# Interface review of a nanobody against interleukin-11 receptor subunit alpha

Target, the Ig-like C2-type domain of human interleukin-11 receptor subunit alpha: PQAWGPPGVQYGQPGRSVKLCCPGVTAGDPVSWFRDGEPKLLQGPDSGLGHELVLAQADSTDEGTYICQTLDGALGGTVTLQLG

Starting nanobody (VHH): QWQLVESGGGLVQAGGSLRLSCTASGFTLRDHSAGWYRQTAGNEREWVAIIDIGGGSRYADSVKGRFTISRDNAKNTVYLQMNSLKPEDTAVYYCAARKAIRSISEEISPPYWGQGTPVTVSS

The predicted pose of the binder on its target:
Amino acid sequence: PQAWGPPGVQYGQPGRSVKLCCPGVTAGDPVSWFRDGEPKLLQGPDSGLGHELVLAQADSTDEGTYICQTLDGALGGTVTLQLG
Amino acid sequence: QWQLVESGGGLVQAGGSLRLSCTASGFTLRDHSAGWYRQTAGNEREWVAIIDIGGGSRYADSVKGRFTISRDNAKNTVYLQMNSLKPEDTAVYYCAARKAIRSISEEISPPYWGQGTPVTVSS
Repeated sequence: PQAWGPPGVQYGQPGRSVKLCCPGVTAGDPVSWFRDGEPKLLQGPDSGLGHELVLAQADSTDEGTYICQTLDGALGGTVTLQLG
Repeated sequence: QWQLVESGGGLVQAGGSLRLSCTASGFTLRDHSAGWYRQTAGNEREWVAIIDIGGGSRYADSVKGRFTISRDNAKNTVYLQMNSLKPEDTAVYYCAARKAIRSISEEISPPYWGQGTPVTVSS
């Protein structure tokens, strides 16, 4: 089985909009987003880009690791969000 | 042994409808994102529709409003309802499924692909 790609850390500011980008995914590919360890699929943007997850007015509860996956991609990706 | 088997393709006149089915055996689609791709001769496969494990669906701009993807986990099947078909929808349609990964401790699996079902839309 393939291993995850290298984790990335993305920084944002509390109270601001944050866009998470799935590593290695081009515009137009549909991306599924999950918070690590949580069963609920996170809603991605509807603008037709598909590869970004937009968190409006981020706060400390949003910090953590997110998993993104395309249907036909070779690998999944991870992004760790840190605020401050 | 894992399989995805598509059915429901065929010849239809422009403006008509077809319903494609994709049934999995050897694994459970409940835990998978699933979708449909299509390919014409000499071109790369293009994404058509995807349905995630929570039931959310997304569509390529060229098919929005005309195609609907759905899933029936009890029948281990994903459907593509294609309405208002146009000659440019002519292609071989492929079903794909990939296990949804919700924890970094899980191993990444490649997607499963079906063998394809041809669809021809005549003018």

The site comprised target strand residues, including S32, F34, I67 and Q69, and surrounding loops bearing W4, P30, D36, L71 and D72. The binder's CDR2 lay against target P30, S32 and F34, while CDR3 reached from target L71 across to W4 and D36. Binder framework residues also met target P30, L71 and D72.

All structures and binding effects described here were computed, not measured. Each candidate was a single binder edit to the parent sequence, meaning the best design at that point. Numbering is sequential along each chain, and residues belong to the binder unless marked as the target's.

## 1. R58M

R58M, in CDR2, was predicted to be tolerated, ranking about level with the parent sequence, and was not carried forward. Arginine had packed against target P30 and hydrogen-bonded to target S32 and the V31 backbone. Methionine kept only the packing, suggesting that a long side chain could serve here without those bonds.

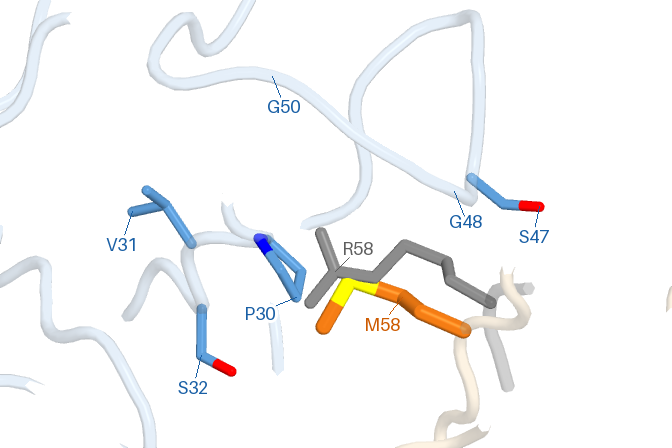
R58M near target P30, V31 and S32, with the old side chain in gray, the new one in orange and target residues in blue. Each close-up shows one of several predicted models, with close polar atoms joined by dashes; some don't hold up in repeat predictions, and the text doesn't count them.

## 2. S103F

Predicted binding was weaker with S103F in CDR3, so serine stayed. It had only grazed target W4, D36, G37 and I67, and the phenylalanine candidate could not be placed reliably. A rigid aromatic ring may fit poorly beside this acidic target loop.

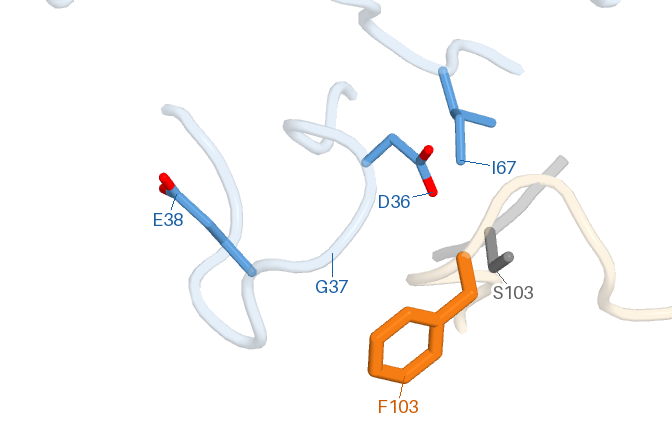
S103F beside target D36, G37, E38 and I67.

## 3. I50V

The CDR2 edit I50V left the ranking essentially unchanged and was not adopted. Isoleucine had bridged target P30 and L71, whereas valine, one carbon smaller, reached only P30. The lost contact seemed dispensable, perhaps because other binder residues also covered target L71.

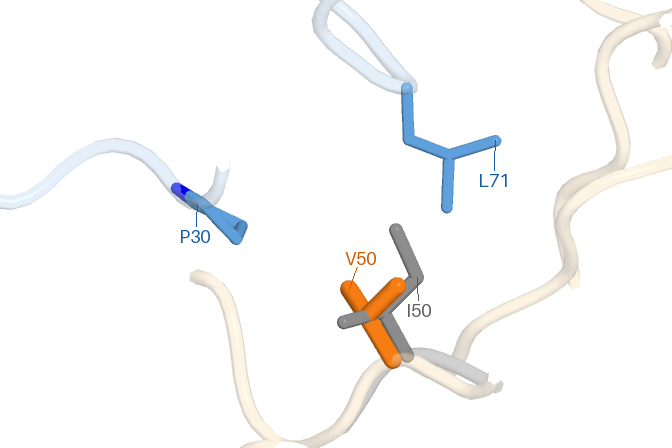
I50V with target P30 and L71.

## 4. D52F

D52F, in CDR2, was predicted to be severely damaging and was discarded. Aspartate had hydrogen-bonded to target S32 and rested against target L41; with phenylalanine, no dependable complex emerged. The ring could not replace that bond, and a nearby leucine apparently did not make this a good place for hydrophobic bulk.

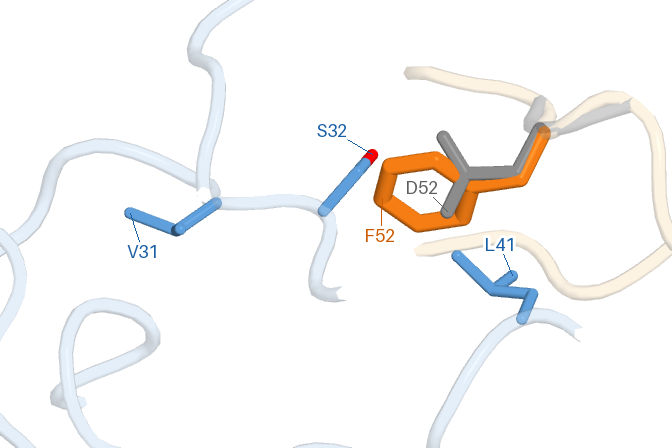
D52F laid onto the parent sequence's pose, with target V31, S32 and L41.

## 5. E107R

With E107R in CDR3, the candidate ranked higher and became the parent sequence. Arginine lay against target P1, just as glutamate had. The gains came elsewhere: Y37 formed a hydrogen bond to the target D72 backbone, and I108 paired backbone to backbone with target Q2. The charge reversal may have let CDR3 settle differently along the start of the target chain, although the local contact did not explain the benefit.

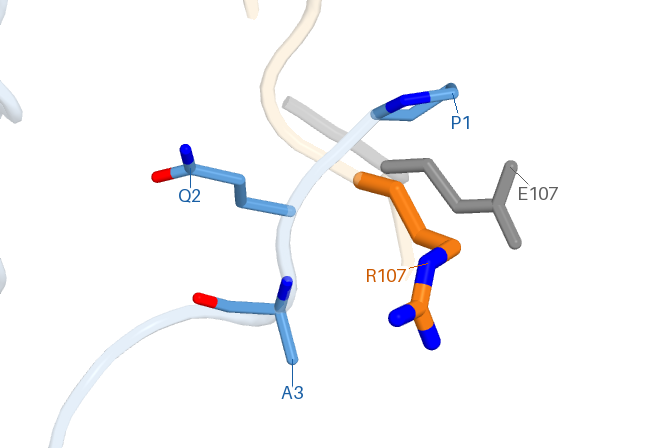
E107R next to target P1, Q2 and A3.

## 6. R58A

R58A ranked far below the new parent sequence and was dropped. In that parent's model, this CDR2 arginine only brushed target P30, D46 and G50, yet the alanine candidate had no convincing binding position. Such light contacts did not account for the loss. Since methionine had been tolerated, though before E107R, side-chain reach toward target P30 may have mattered.

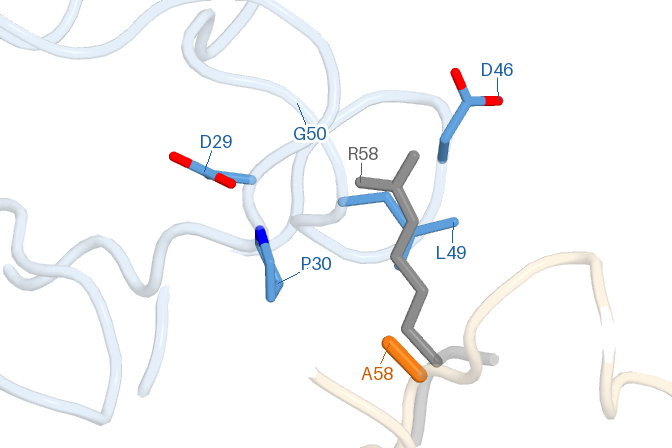
R58A near target P30, D46 and G50.

## 7. R98H

The CDR3 edit R98H made predicted binding much weaker and was rejected. Arginine had packed against target L71 and hydrogen-bonded to the backbone of target T70 and A74. The histidine candidate's placement was uncertain. Being shorter and mostly neutral, histidine probably could not match arginine's ability to donate bonds to distant backbone carbonyls.

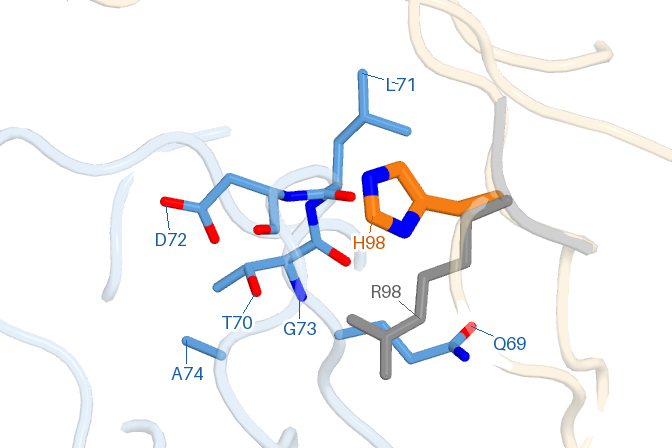
R98H overlaid on the parent sequence's pose, with target Q69 through A74.

## 8. E106K

E106K, also in CDR3, was predicted to be highly damaging, and glutamate was retained. E106 had hydrogen-bonded to target W4 through its own backbone, and the lysine candidate gave no trustworthy complex. Lysine has the same backbone, so that contact alone offered no explanation. The charge reversal may have disturbed the loop's shape, even though a similar reversal next door had helped.

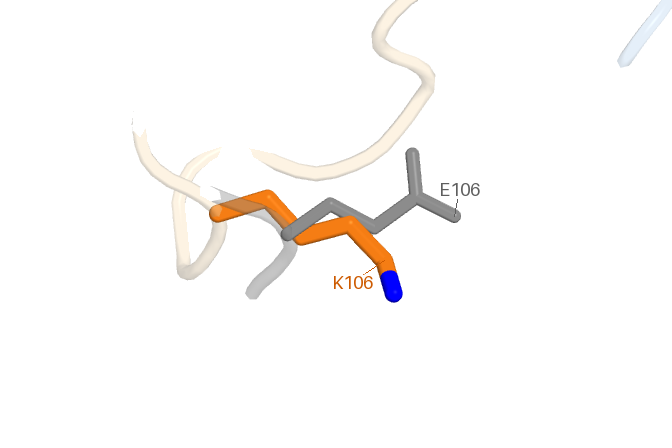
E106K, with no target residue close enough to be drawn.

## 9. R58E

Predicted binding fell sharply with R58E in CDR2, and the parent sequence stood. Arginine's glancing contacts with target P30, D46 and G50 gave way to an unresolved binding mode. Glutamate may have been repelled by target D46. Taken with methionine and alanine, this suggested a preference for a long side chain without negative charge.

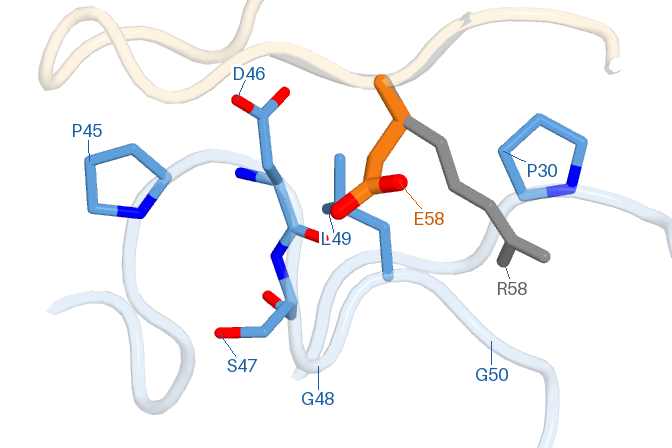
R58E laid onto the parent sequence's pose, near target P30, D46, S47 and G50.

## 10. R98S

The R98S candidate ranked far lower and was set aside. It could not be positioned with confidence, and serine was probably too short to reproduce arginine's packing against target L71 or its bonds to the target T70 and A74 backbone. As with histidine, polarity alone appeared insufficient at this CDR3 position.

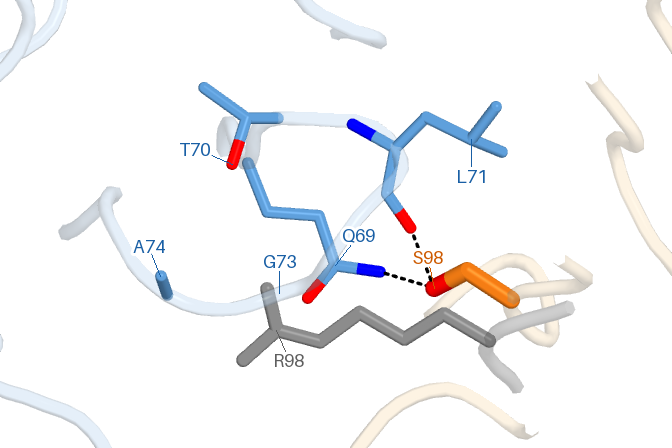
R98S with target Q69, T70, L71, G73 and A74.

## 11. I108Y

I108Y, in CDR3, was predicted to be damaging and was not kept. Isoleucine had packed against target Q2 and W4 and shared a backbone hydrogen bond with Q2. Tyrosine met target L75 instead, and the bond from the E106 backbone to target W4 also disappeared. The larger ring seemed to draw this stretch away from the target's first residues.

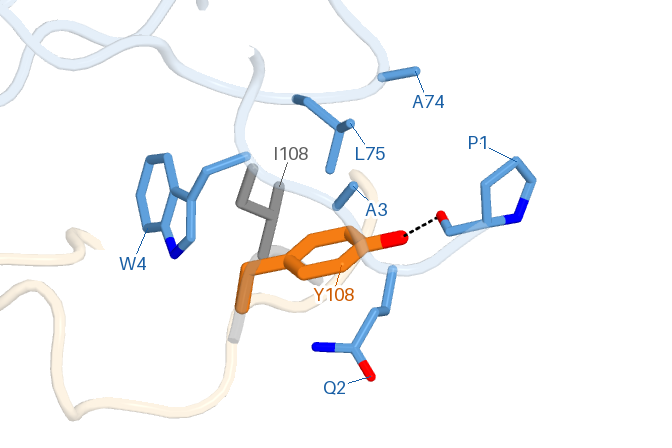
I108Y among target Q2, W4, A74 and L75.

## 12. I101V

The CDR3 edit I101V was predicted to be neutral, leaving the parent sequence in place. Valine preserved both the packing against target W4 and Q69 and the hydrogen bond from the binder backbone to Q69. A smaller branched hydrophobic side chain appeared to do the same job.

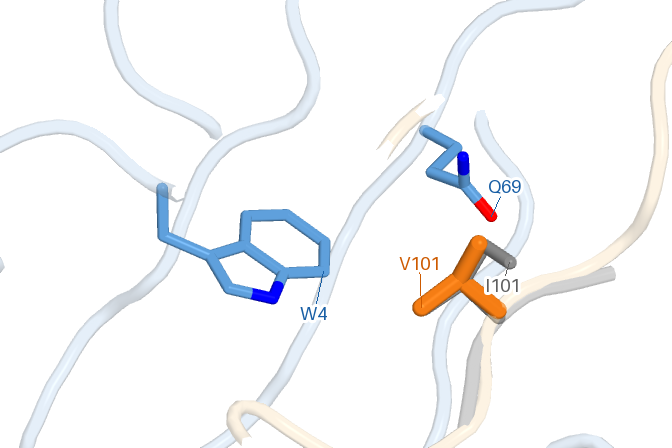
I101V beside target W4 and Q69.

## 13. A100P

A100P, in CDR3, was predicted to be highly advantageous and joined E107R in the parent sequence. Alanine had touched target F34, while proline packed against both F34 and Q69. Nearby, R98 gained hydrogen bonds to target Q69 and the L71 backbone, plus packing against target D72. In exchange, Y37 lost its bond and packing with target D72, and A96 lost contact with target L71. Proline restricts backbone motion, so it may have held CDR3 in a shape that presented R98 well.

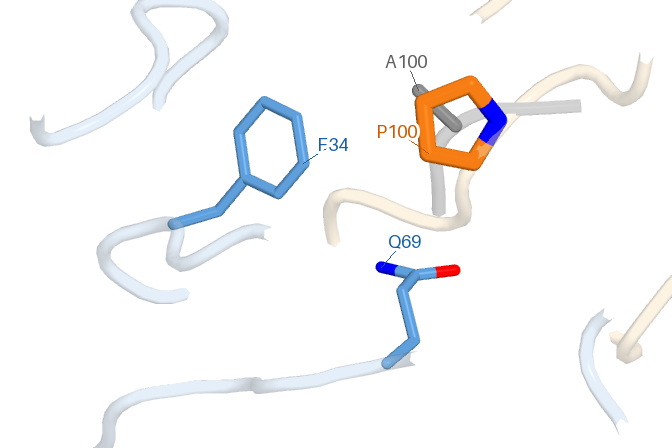
A100P with target F34 and Q69.

## 14. P100L

P100L ranked lower than the updated parent sequence, so proline remained. Leucine still packed against target F34 and Q69, and the Y37 and A96 contacts returned. However, R98 lost its bonds to target Q69 and the L71 backbone, and I53 came away from target F34. This reversal supported the inference that proline contributed loop geometry as well as hydrophobic surface.

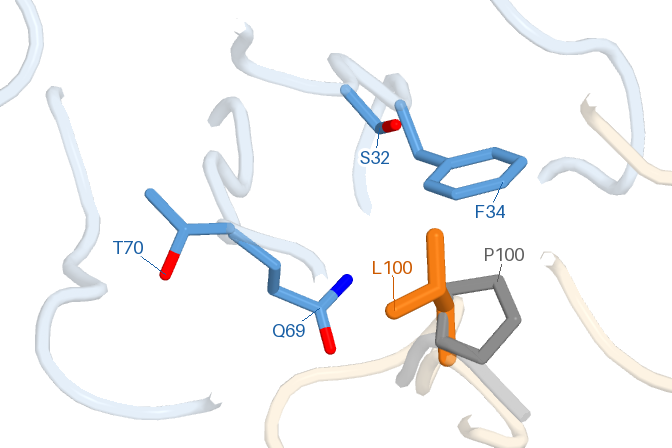
P100L near target S32, F34, Q69 and T70.

## 15. S33T

In CDR1, S33T made no appreciable difference to predicted binding and was not retained. Serine had barely reached target S32 and L71, whereas threonine, with its extra methyl group, packed against L71. As at position 50, a small change in the coverage of that leucine seemed to matter little.

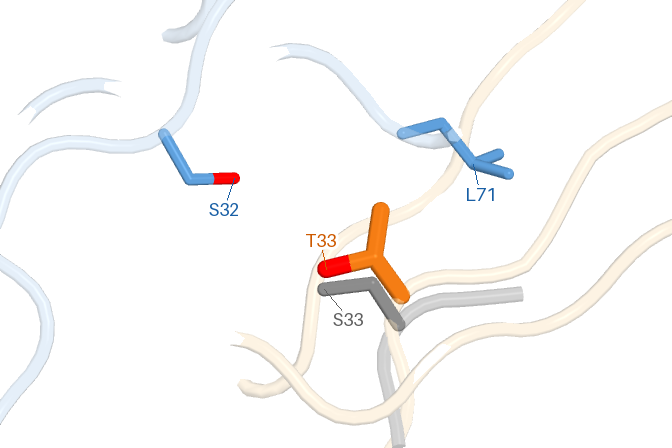
S33T beside target S32 and L71.

## 16. S103R

S103R was predicted to be tolerated but did not displace the parent sequence. This CDR3 serine had skirted target D36, G37 and I67, and arginine settled against G37. Size alone therefore seemed unlikely to explain the earlier phenylalanine result; a flexible, polar side chain may adapt to this edge of the site more easily than a ring.

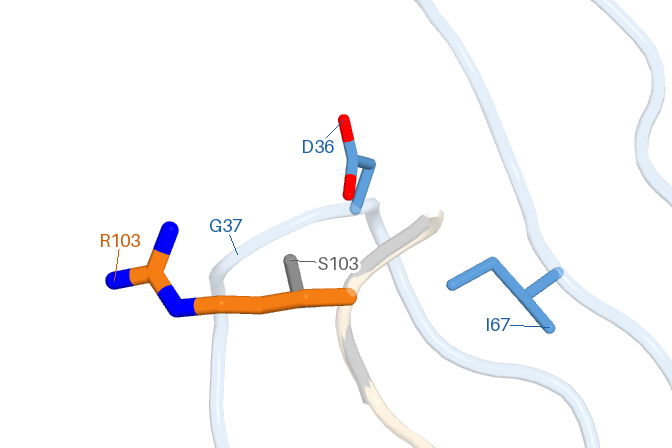
S103R with target D36, G37 and I67.

## 17. I104P

Predicted binding weakened with I104P in CDR3, and isoleucine stayed. Proline kept the packing against target D36 and I67 and added target T78, but the hydrogen bond from the binder backbone to D36 vanished. Proline has no backbone amide hydrogen to donate, and that loss probably outweighed the added packing.

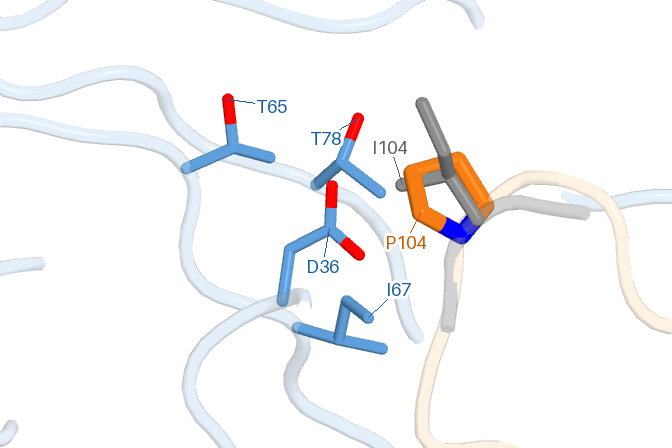
I104P among target D36, T65, I67 and T78.

## 18. D52G

The CDR2 edit D52G ranked much lower and was not adopted. Glycine removed the side chain that had bonded to target S32 and touched target L41, and no reliable arrangement was found. Since phenylalanine was also very damaging, aspartate's compact polar group was probably important, though added loop flexibility may have contributed here.

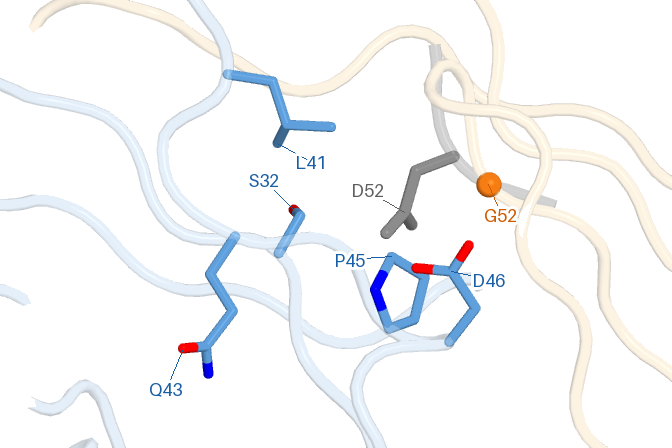
D52G near target S32, L41 and Q43.

## The resulting design

The best design overall was candidate 13, carrying E107R and A100P: QWQLVESGGGLVQAGGSLRLSCTASGFTLRDHSAGWYRQTAGNEREWVAIIDIGGGSRYADSVKGRFTISRDNAKNTVYLQMNSLKPEDTAVYYCAARKPIRSISERISPPYWGQGTPVTVSS

It ranked far above the starting nanobody, and its interface was predicted with moderate confidence.

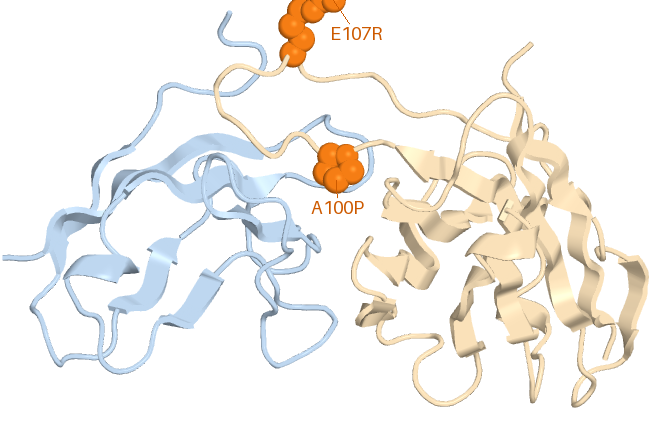
The whole final complex, with the target in pale blue, the binder in pale orange and the side chains changed by A100P and E107R as orange spheres.

## What this target wants from a binder

The predictions favored an interface carried largely by CDR3, with arginine at 98 reaching target Q69 and the backbone of the adjoining loop, and proline at 100 against target F34 and Q69. Branched hydrophobic residues suited target W4: isoleucine or valine at 101, and isoleucine over tyrosine at 108. Position 104 appeared to need a backbone amide free to bond with target D36, and arginine was preferred to glutamate at 107. In CDR2, the predictions favored aspartate at 52, facing target S32, and a long, non-acidic side chain at 58, near target P30.

Conservative edits at 33 and 50 made little predicted difference, as did arginine at 103. The predictions argued against shortening R98, replacing D52 with glycine or phenylalanine, and placing alanine or glutamate at 58, phenylalanine at 103, proline at 104 or lysine at 106. Neither rigidity nor positive charge was favored in general, since each helped at one CDR3 position and hurt at another close by.